# Mutations in a nanobody designed against a Pseudomonadota nucleotidyltransferase

Target nucleotidyltransferase: MALRVPQDKLKKLCRRYHIRKLAVFGSAARGELGPRSDVDLMVEFEPNRAPSLWDAPAVDKAFSALFGNRPVDLVPPEVMRNPYRRRTIARDLKVLYEAK

Starting nanobody, numbered sequentially: EVQLQASGGGLVQAGGSLRLSCAASGSSIYYYIMAWYRQSPGKERELVAKSLWWGTGYADSVKGRFTISNDAAKNTVDLQMNSLKPEDTAVYYCNAVRLRAGRGSDGEDNVWGQGTQVTVSS

Backbone model:
């Protein structure tokens, strides 16, 4: 299934949570989504502008809604410190939003 | 599914320090809200500290004395406990809760490690 998201909603959500860069990887980036497949999102917040820990469920829900209520996992670029994950993630990574 | 192993407990004098470590296997800690809880005899288990990759939180009784930290390379979550008091004596438990718990997942959403005893002598 091809990955398509409402661009206006994507931009508003990223600005709301001070996201500098948002990318998708994994099966969603490869167009291999099944009906219940998760969406893997790599998130970079603007420095010192990340939401509070208490807002984390709301952030997760908002991105889930953007992707048709699919489950989403929000992870930092630091997941690429594992060499085996780095090669796989870098190969599939597709940037959806980048500020400025 | 994630599995947790807590370690680092022991006996320490009041005013001393101790470092607890929670090793995770089966999944990356960055997918979870990681937490340390503690339980003294006859009391309810209470939150000590929690961590998500973009933020941390502490119980008021430990703020300024305890620090939670993640190590992505080792896949561990540590609790550095400084200025220990006898009141900190408890069994300490590591906990992991999937951020998206209850949405579209059939796997384990809330996982506990075995406890590690911390005893602070006066």
């Amino acid at each position: 299934m091809a990955l398509r998201v409402p661009q206006d909603k994507l931009k508003k959500l990223c600005r709301r949570y001070h996201i500098r860069k948002l990318a998708v990887f994994g099966s969603a980036a490869r167009g291999e989504l099944g009906p219940r497949s998760d969406v893997d999102l790599m998130v970079e917040f603007e420095p010192n502008r990340a939401p509070s820990l208490w807002d984390a469920p709301a952030v997760d829900k908002a991105f889930s809604a953007l992707f048709g209520n699919r489950p989403v996992d929000l992870v930092p670029p630091e997941v690429m410190r594992n060499p085996y994950r780095r090669r796989t993630i870098a190969r599939d990574l597709k940037v959806l939003y980048e500020a400025k | 599914e994630v599995q947790l192993q807590a370690s680092g407990g022991g006996l320490v004098q009041a005013g001393g320090s101790l470092r607890l470590s929670c090793a995770a296997s089966g999944s990356s800690i960055y997918y979870y809200i990681m937490a340390w809880y503690r339980q003294s005899p006859g009391k309810e288990r209470e939150l000590v500290a929690k961590s998500l990759w973009w933020g941390t939180g502490y119980a008021d009784s430990v703020k300024g004395r305890f620090t939670i930290s993640n190590d992505a390379a080792k896949n561990t979550v540590d609790l550095q406990m400084n200025s220990l008091k006898p009141e900190d004596t408890a069994v300490y438990y590591c906990n992991a809760v999937r951020l998206r718990a209850g949405r579209g997942s059939d796997g384990e959403d809330n996982v506990w490690g075995q406890g590690t005893q911390v005893t602070v002598s006066s």

All structures, and all gains, losses and neutral effects on binding, were computed rather than measured.

Design 1. The Y31L/L99G variant was predicted to be a weaker binder than the starting sequence, which remained the parent. In CDR1, Tyr31 had packed against target Asp73 and Val75, whereas leucine reached only Asp73. In CDR3, Leu99 had rested on target Ala56 and Asp60, a helical surface that glycine scarcely touched. Reduced packing probably contributed.

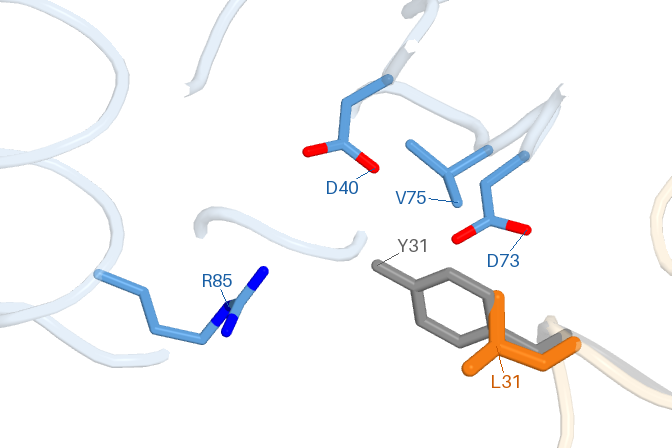
Y31L near target Asp73 and Val75, with the old side chain gray, the new one orange and target residues blue. These views use one predicted model apiece and draw its polar contacts as dashes; the text follows the consensus of the predictions, so the two can differ.

Design 2. G57L with R98I was computed to be highly unfavorable, yielding no reliable binding pose. Gly57 in CDR2 had only grazed target Leu53, while Arg98 in CDR3 had formed a salt bridge with target Asp73, which isoleucine cannot do.

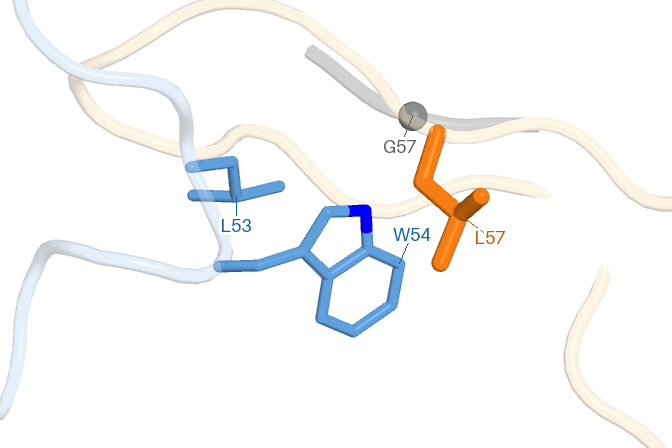
G57L overlaid on the parent's pose, near target Leu53 and Trp54.

Design 3. With Y30Q and K50D, the modelled nanobody gripped the target far worse, and its placement became uncertain. Tyr30 in CDR1 had covered target Pro76, Glu78 and Val79, and Lys50 in CDR2 had leaned on target Leu53. Both replacements offered less nonpolar surface to these largely hydrophobic partners.

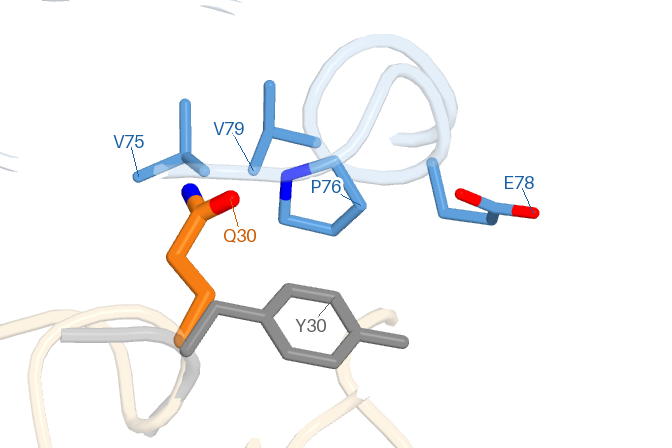
Y30Q overlaid on the parent's pose, near target Pro76, Glu78 and Val79.

Design 4. K50V and G55Y were expected to leave the nanobody much less able to bind. No dependable complex emerged. Both CDR2 positions had bordered target Leu53, so valine may have lacked lysine's reach, or tyrosine may have crowded the space beside Gly55.

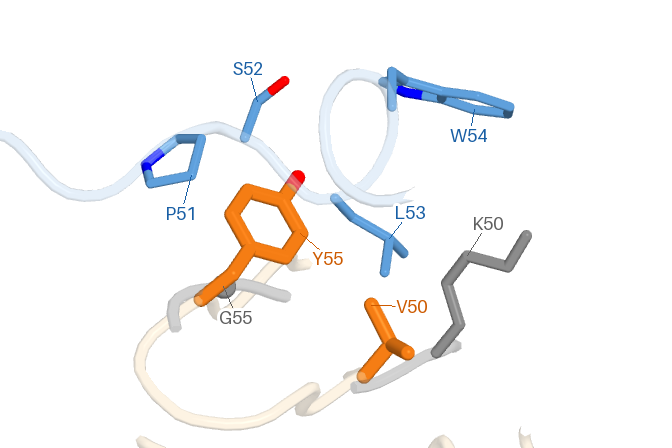
G55Y and K50V near target Ser52 and Leu53.

Design 5. For W53M with L99Y, the prediction was much worse, with no credible pose. Trp53 in CDR2 had packed against target Val43, Phe45, Leu74, Val75 and Pro76 and hydrogen-bonded to the Leu74 backbone. Methionine lacks both the broad ring and its hydrogen-bond donor, although tyrosine might also have fitted poorly against the target helix.

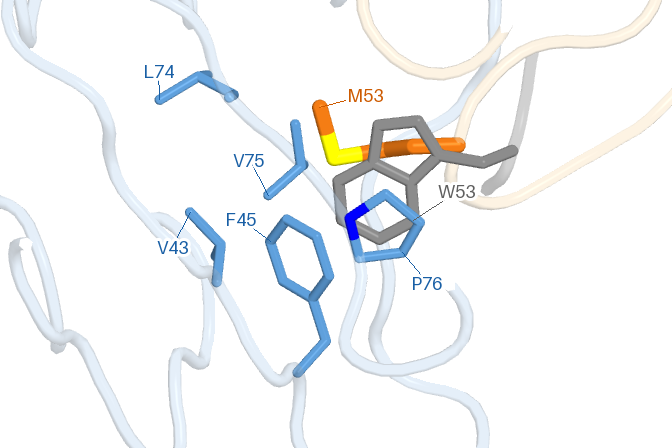
W53M near target Val43, Phe45 and Leu74.

Design 6. Predicted binding with Y30E and Y31R worsened sharply, leaving the pose unresolved. Two aromatic rings that had lain along the target between Asp73 and Val79 were replaced with charged groups, and their effects could not be separated.

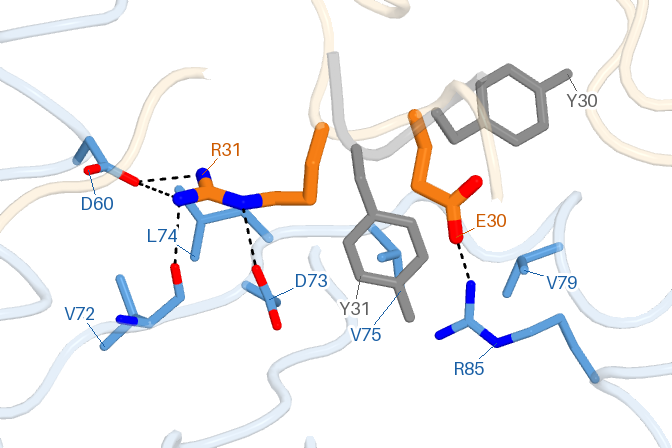
Y31R and Y30E near target Asp73, Val75 and Val79.

Design 7. The Y31R/L52I variant was predicted to be a stronger binder than the parent sequence and replaced it. Arg31 gave up tyrosine's contact with target Val75 but added a salt bridge to Asp73, whose charge it complemented, while binder Arg100 lost its own bridge there. Ile52 in CDR2 packed on target Leu53, as leucine had. In hindsight, Y30E was the likelier liability in design 6.

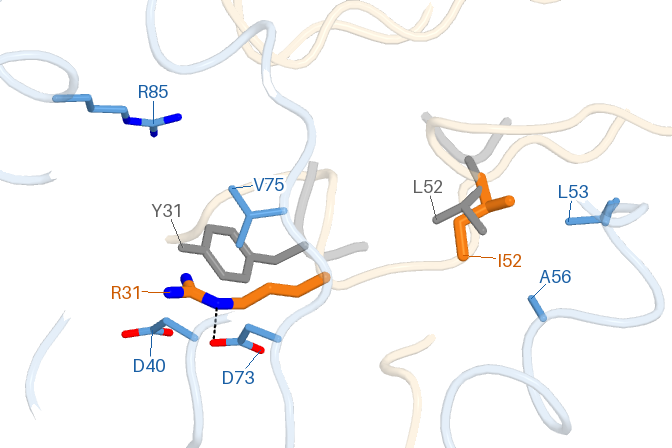
Y31R and L52I near target Asp73 and Leu53.

Design 8. I33T with G57T was computed to be strongly unfavorable. Position 33 in CDR1 only brushed target Leu53 before and after, while Thr57 packed against it more closely than glycine had. Binder Lys50 lost contact with target Trp54, and binder Leu99 with target Asp60, but these shifts did not readily explain so large a decline.

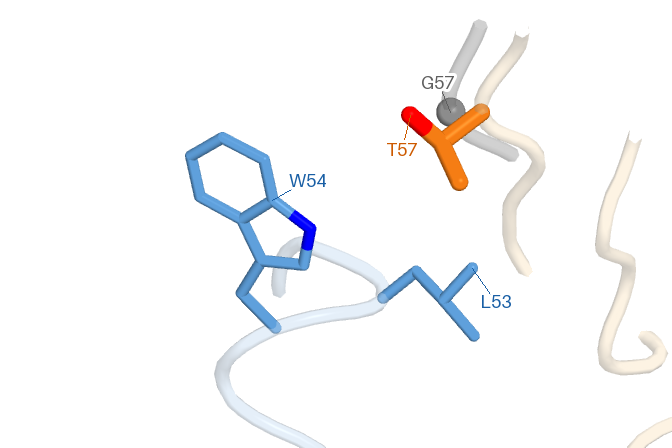
G57T near target Leu53 and Trp54.

Design 9. With Y30R and R103T, the modelled grip was far poorer, and no convincing pose was found. Tyr30 had covered target Val75, Pro76 and Val79, a nonpolar patch ill suited to a charge. Threonine also could not maintain the salt bridges that CDR3 Arg103 made in this parent with target Asp38 and Asp73.

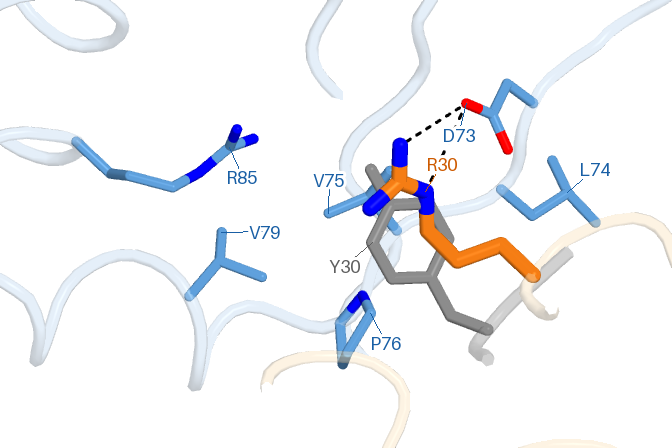
Y30R near target Val75, Pro76 and Val79.

Design 10. I33M and W53V were expected to leave the nanobody far less able to bind. Its position on the target was undetermined. Ile33 had made little contact, so the likelier cause was valine's inability to replace Trp53 against target Val43, Phe45 and Leu74.

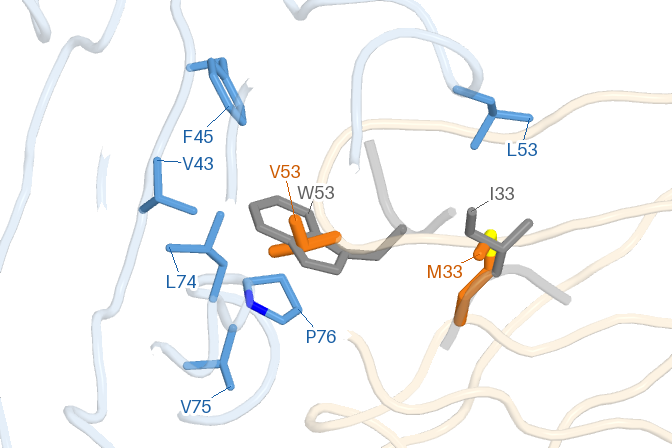
W53V and I33M near target Phe45, Leu74 and Leu53.

Design 11. For Y30T with R103E, the prediction was better, and this design became the parent sequence. Thr30 relinquished target Pro76 and Val79 but kept Val75 and hydrogen-bonded to Asp73, a pairing suited to its methyl and hydroxyl groups. Glu103 lost arginine's salt bridges and merely skimmed target Pro71, while binder Arg31 gained a bridge to target Asp38. Arg103 was thus dispensable here, although neither mutation could be credited alone.

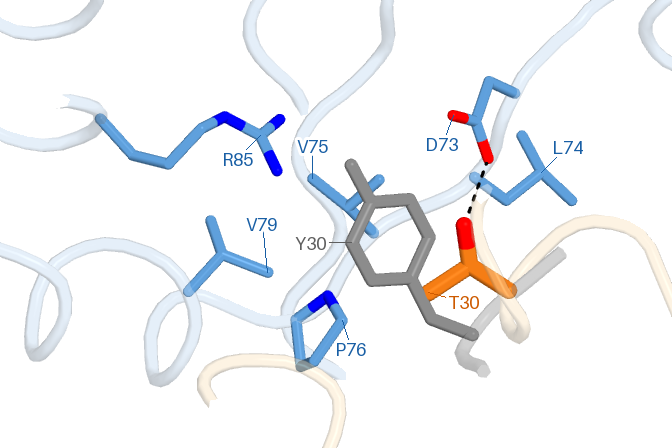
Y30T near target Asp73 and Val75.

Design 12. Predicted binding with K50A and W53M deteriorated severely, without a trustworthy pose. Alanine shortened the side chain that had met target Leu53, and methionine again removed the Trp53 ring and its hydrogen bond to target Leu74.

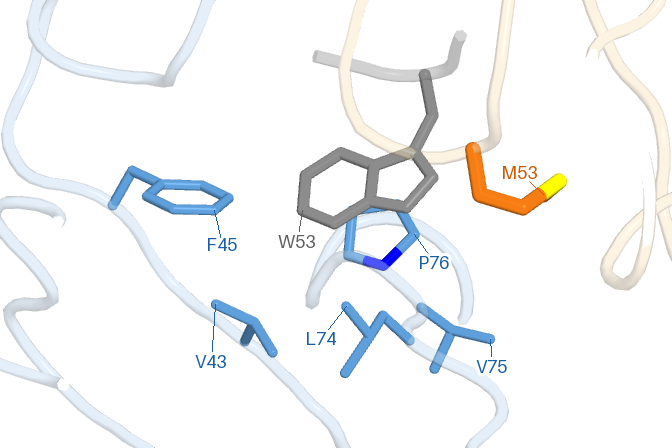
W53M near target Phe45, Leu74 and Pro76.

Design 13. The T30D/A101S variant was predicted to be a far weaker binder than the parent sequence and could not be placed reliably. Aspartate at position 30 would probably repel target Asp73, threonine's hydrogen-bond partner. Ala101 in CDR3 had packed on target Asp60 and Lys61 and bonded to Asp60 through its backbone, which serine could in principle still do.

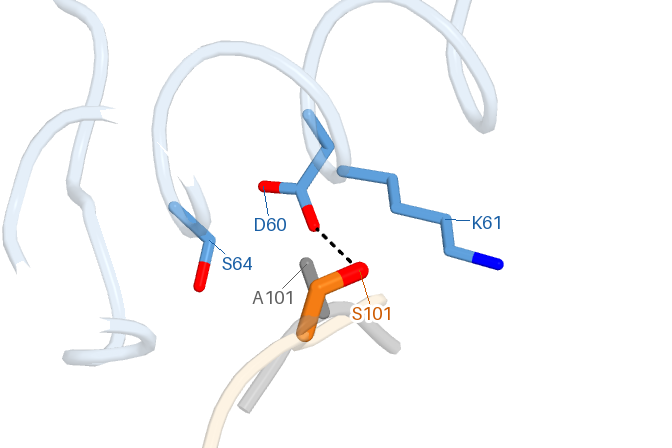
A101S near target Asp60 and Lys61.

Design 14. T30L with W54F was computed to be very unfavorable, and the pose became doubtful. Binder Trp54 in CDR2 had contacted target Phe45, Ala50, Pro51, Ala56, Val59 and Leu74, hydrogen-bonding to the Pro51 backbone. Phenylalanine is smaller and lacks the ring NH, while leucine could not reproduce the Thr30 bond to target Asp73.

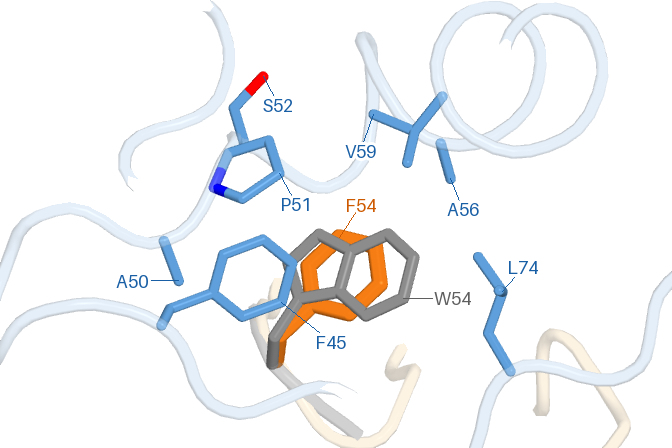
W54F near target Phe45, Pro51 and Val59.

Design 15. With G57L and A101T, the modelled nanobody gripped the target about as well as the parent sequence, which was retained. Leu57 gained packing on target Trp54, whereas Thr101 lost alanine's packing and backbone bond at target Asp60, so the effects may have cancelled. This tolerance of G57L pointed to R98I in design 2, albeit in a different parent.

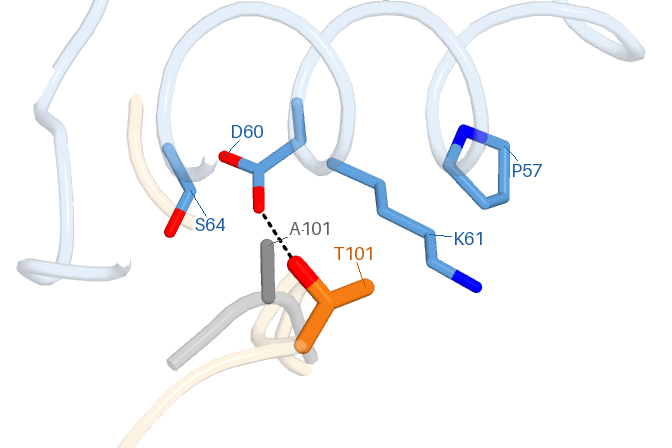
A101T near target Asp60 and Ser64.

Design 16. G55A and D106G were expected to leave the nanobody better able to bind, and both were kept. Gly55 had scarcely reached target Leu53, whereas alanine packed on both Ser52 and Leu53, plausibly filling a small gap. Position 106 in CDR3 made no consistent target contact before or after, though an indirect effect through loop flexibility or charge remained possible.

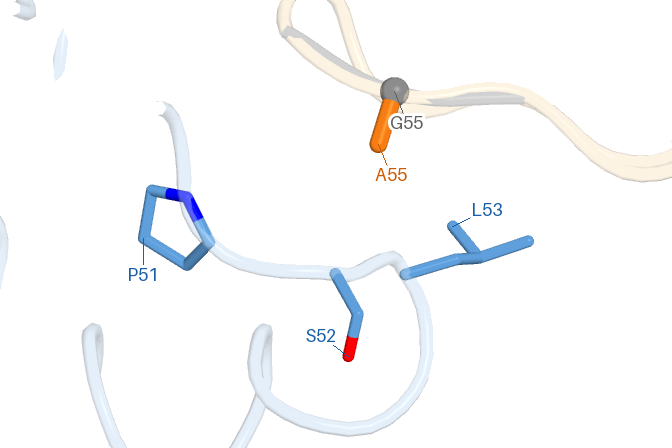
G55A near target Ser52 and Leu53.

Design 16 was the best overall, combining Y30T, Y31R, L52I, G55A, R103E and D106G. It was predicted to bind far better than the starting nanobody, through a confidently modelled interface.

Final sequence: EVQLQASGGGLVQAGGSLRLSCAASGSSITRYIMAWYRQSPGKERELVAKSIWWATGYADSVKGRFTISNDAAKNTVDLQMNSLKPEDTAVYYCNAVRLRAGEGSGGEDNVWGQGTQVTVSS

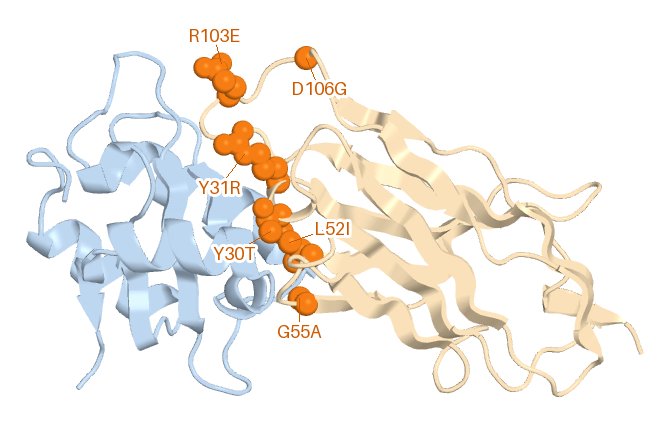
The final complex, with the target pale blue, the binder pale orange and side chains differing from the start as orange spheres.

The predictions favored a hydrophobic core formed by binder Trp53 and Trp54, each combining broad packing around target Phe45 and Leu74 with a hydrogen bond to the target backbone. Binder Lys50, Ile52 and a small Ala55 surrounded target Leu53. At the acidic edge, a short hydroxyl-bearing Thr30 and a positive Arg31 suited target Asp73, with the arginine also reaching Asp38. Binder Leu99 and the backbone of Ala101 engaged the target helix at Asp60, while framework Asp71, Ala72 and Ala73 met the target between Pro76 and Arg81.

The predictions argued against replacing either tryptophan, Lys50 or Arg98, placing a bulky ring at position 55, or putting a charged residue, glutamine or leucine at position 30. Because mutations were always paired, these individual preferences remained inferences.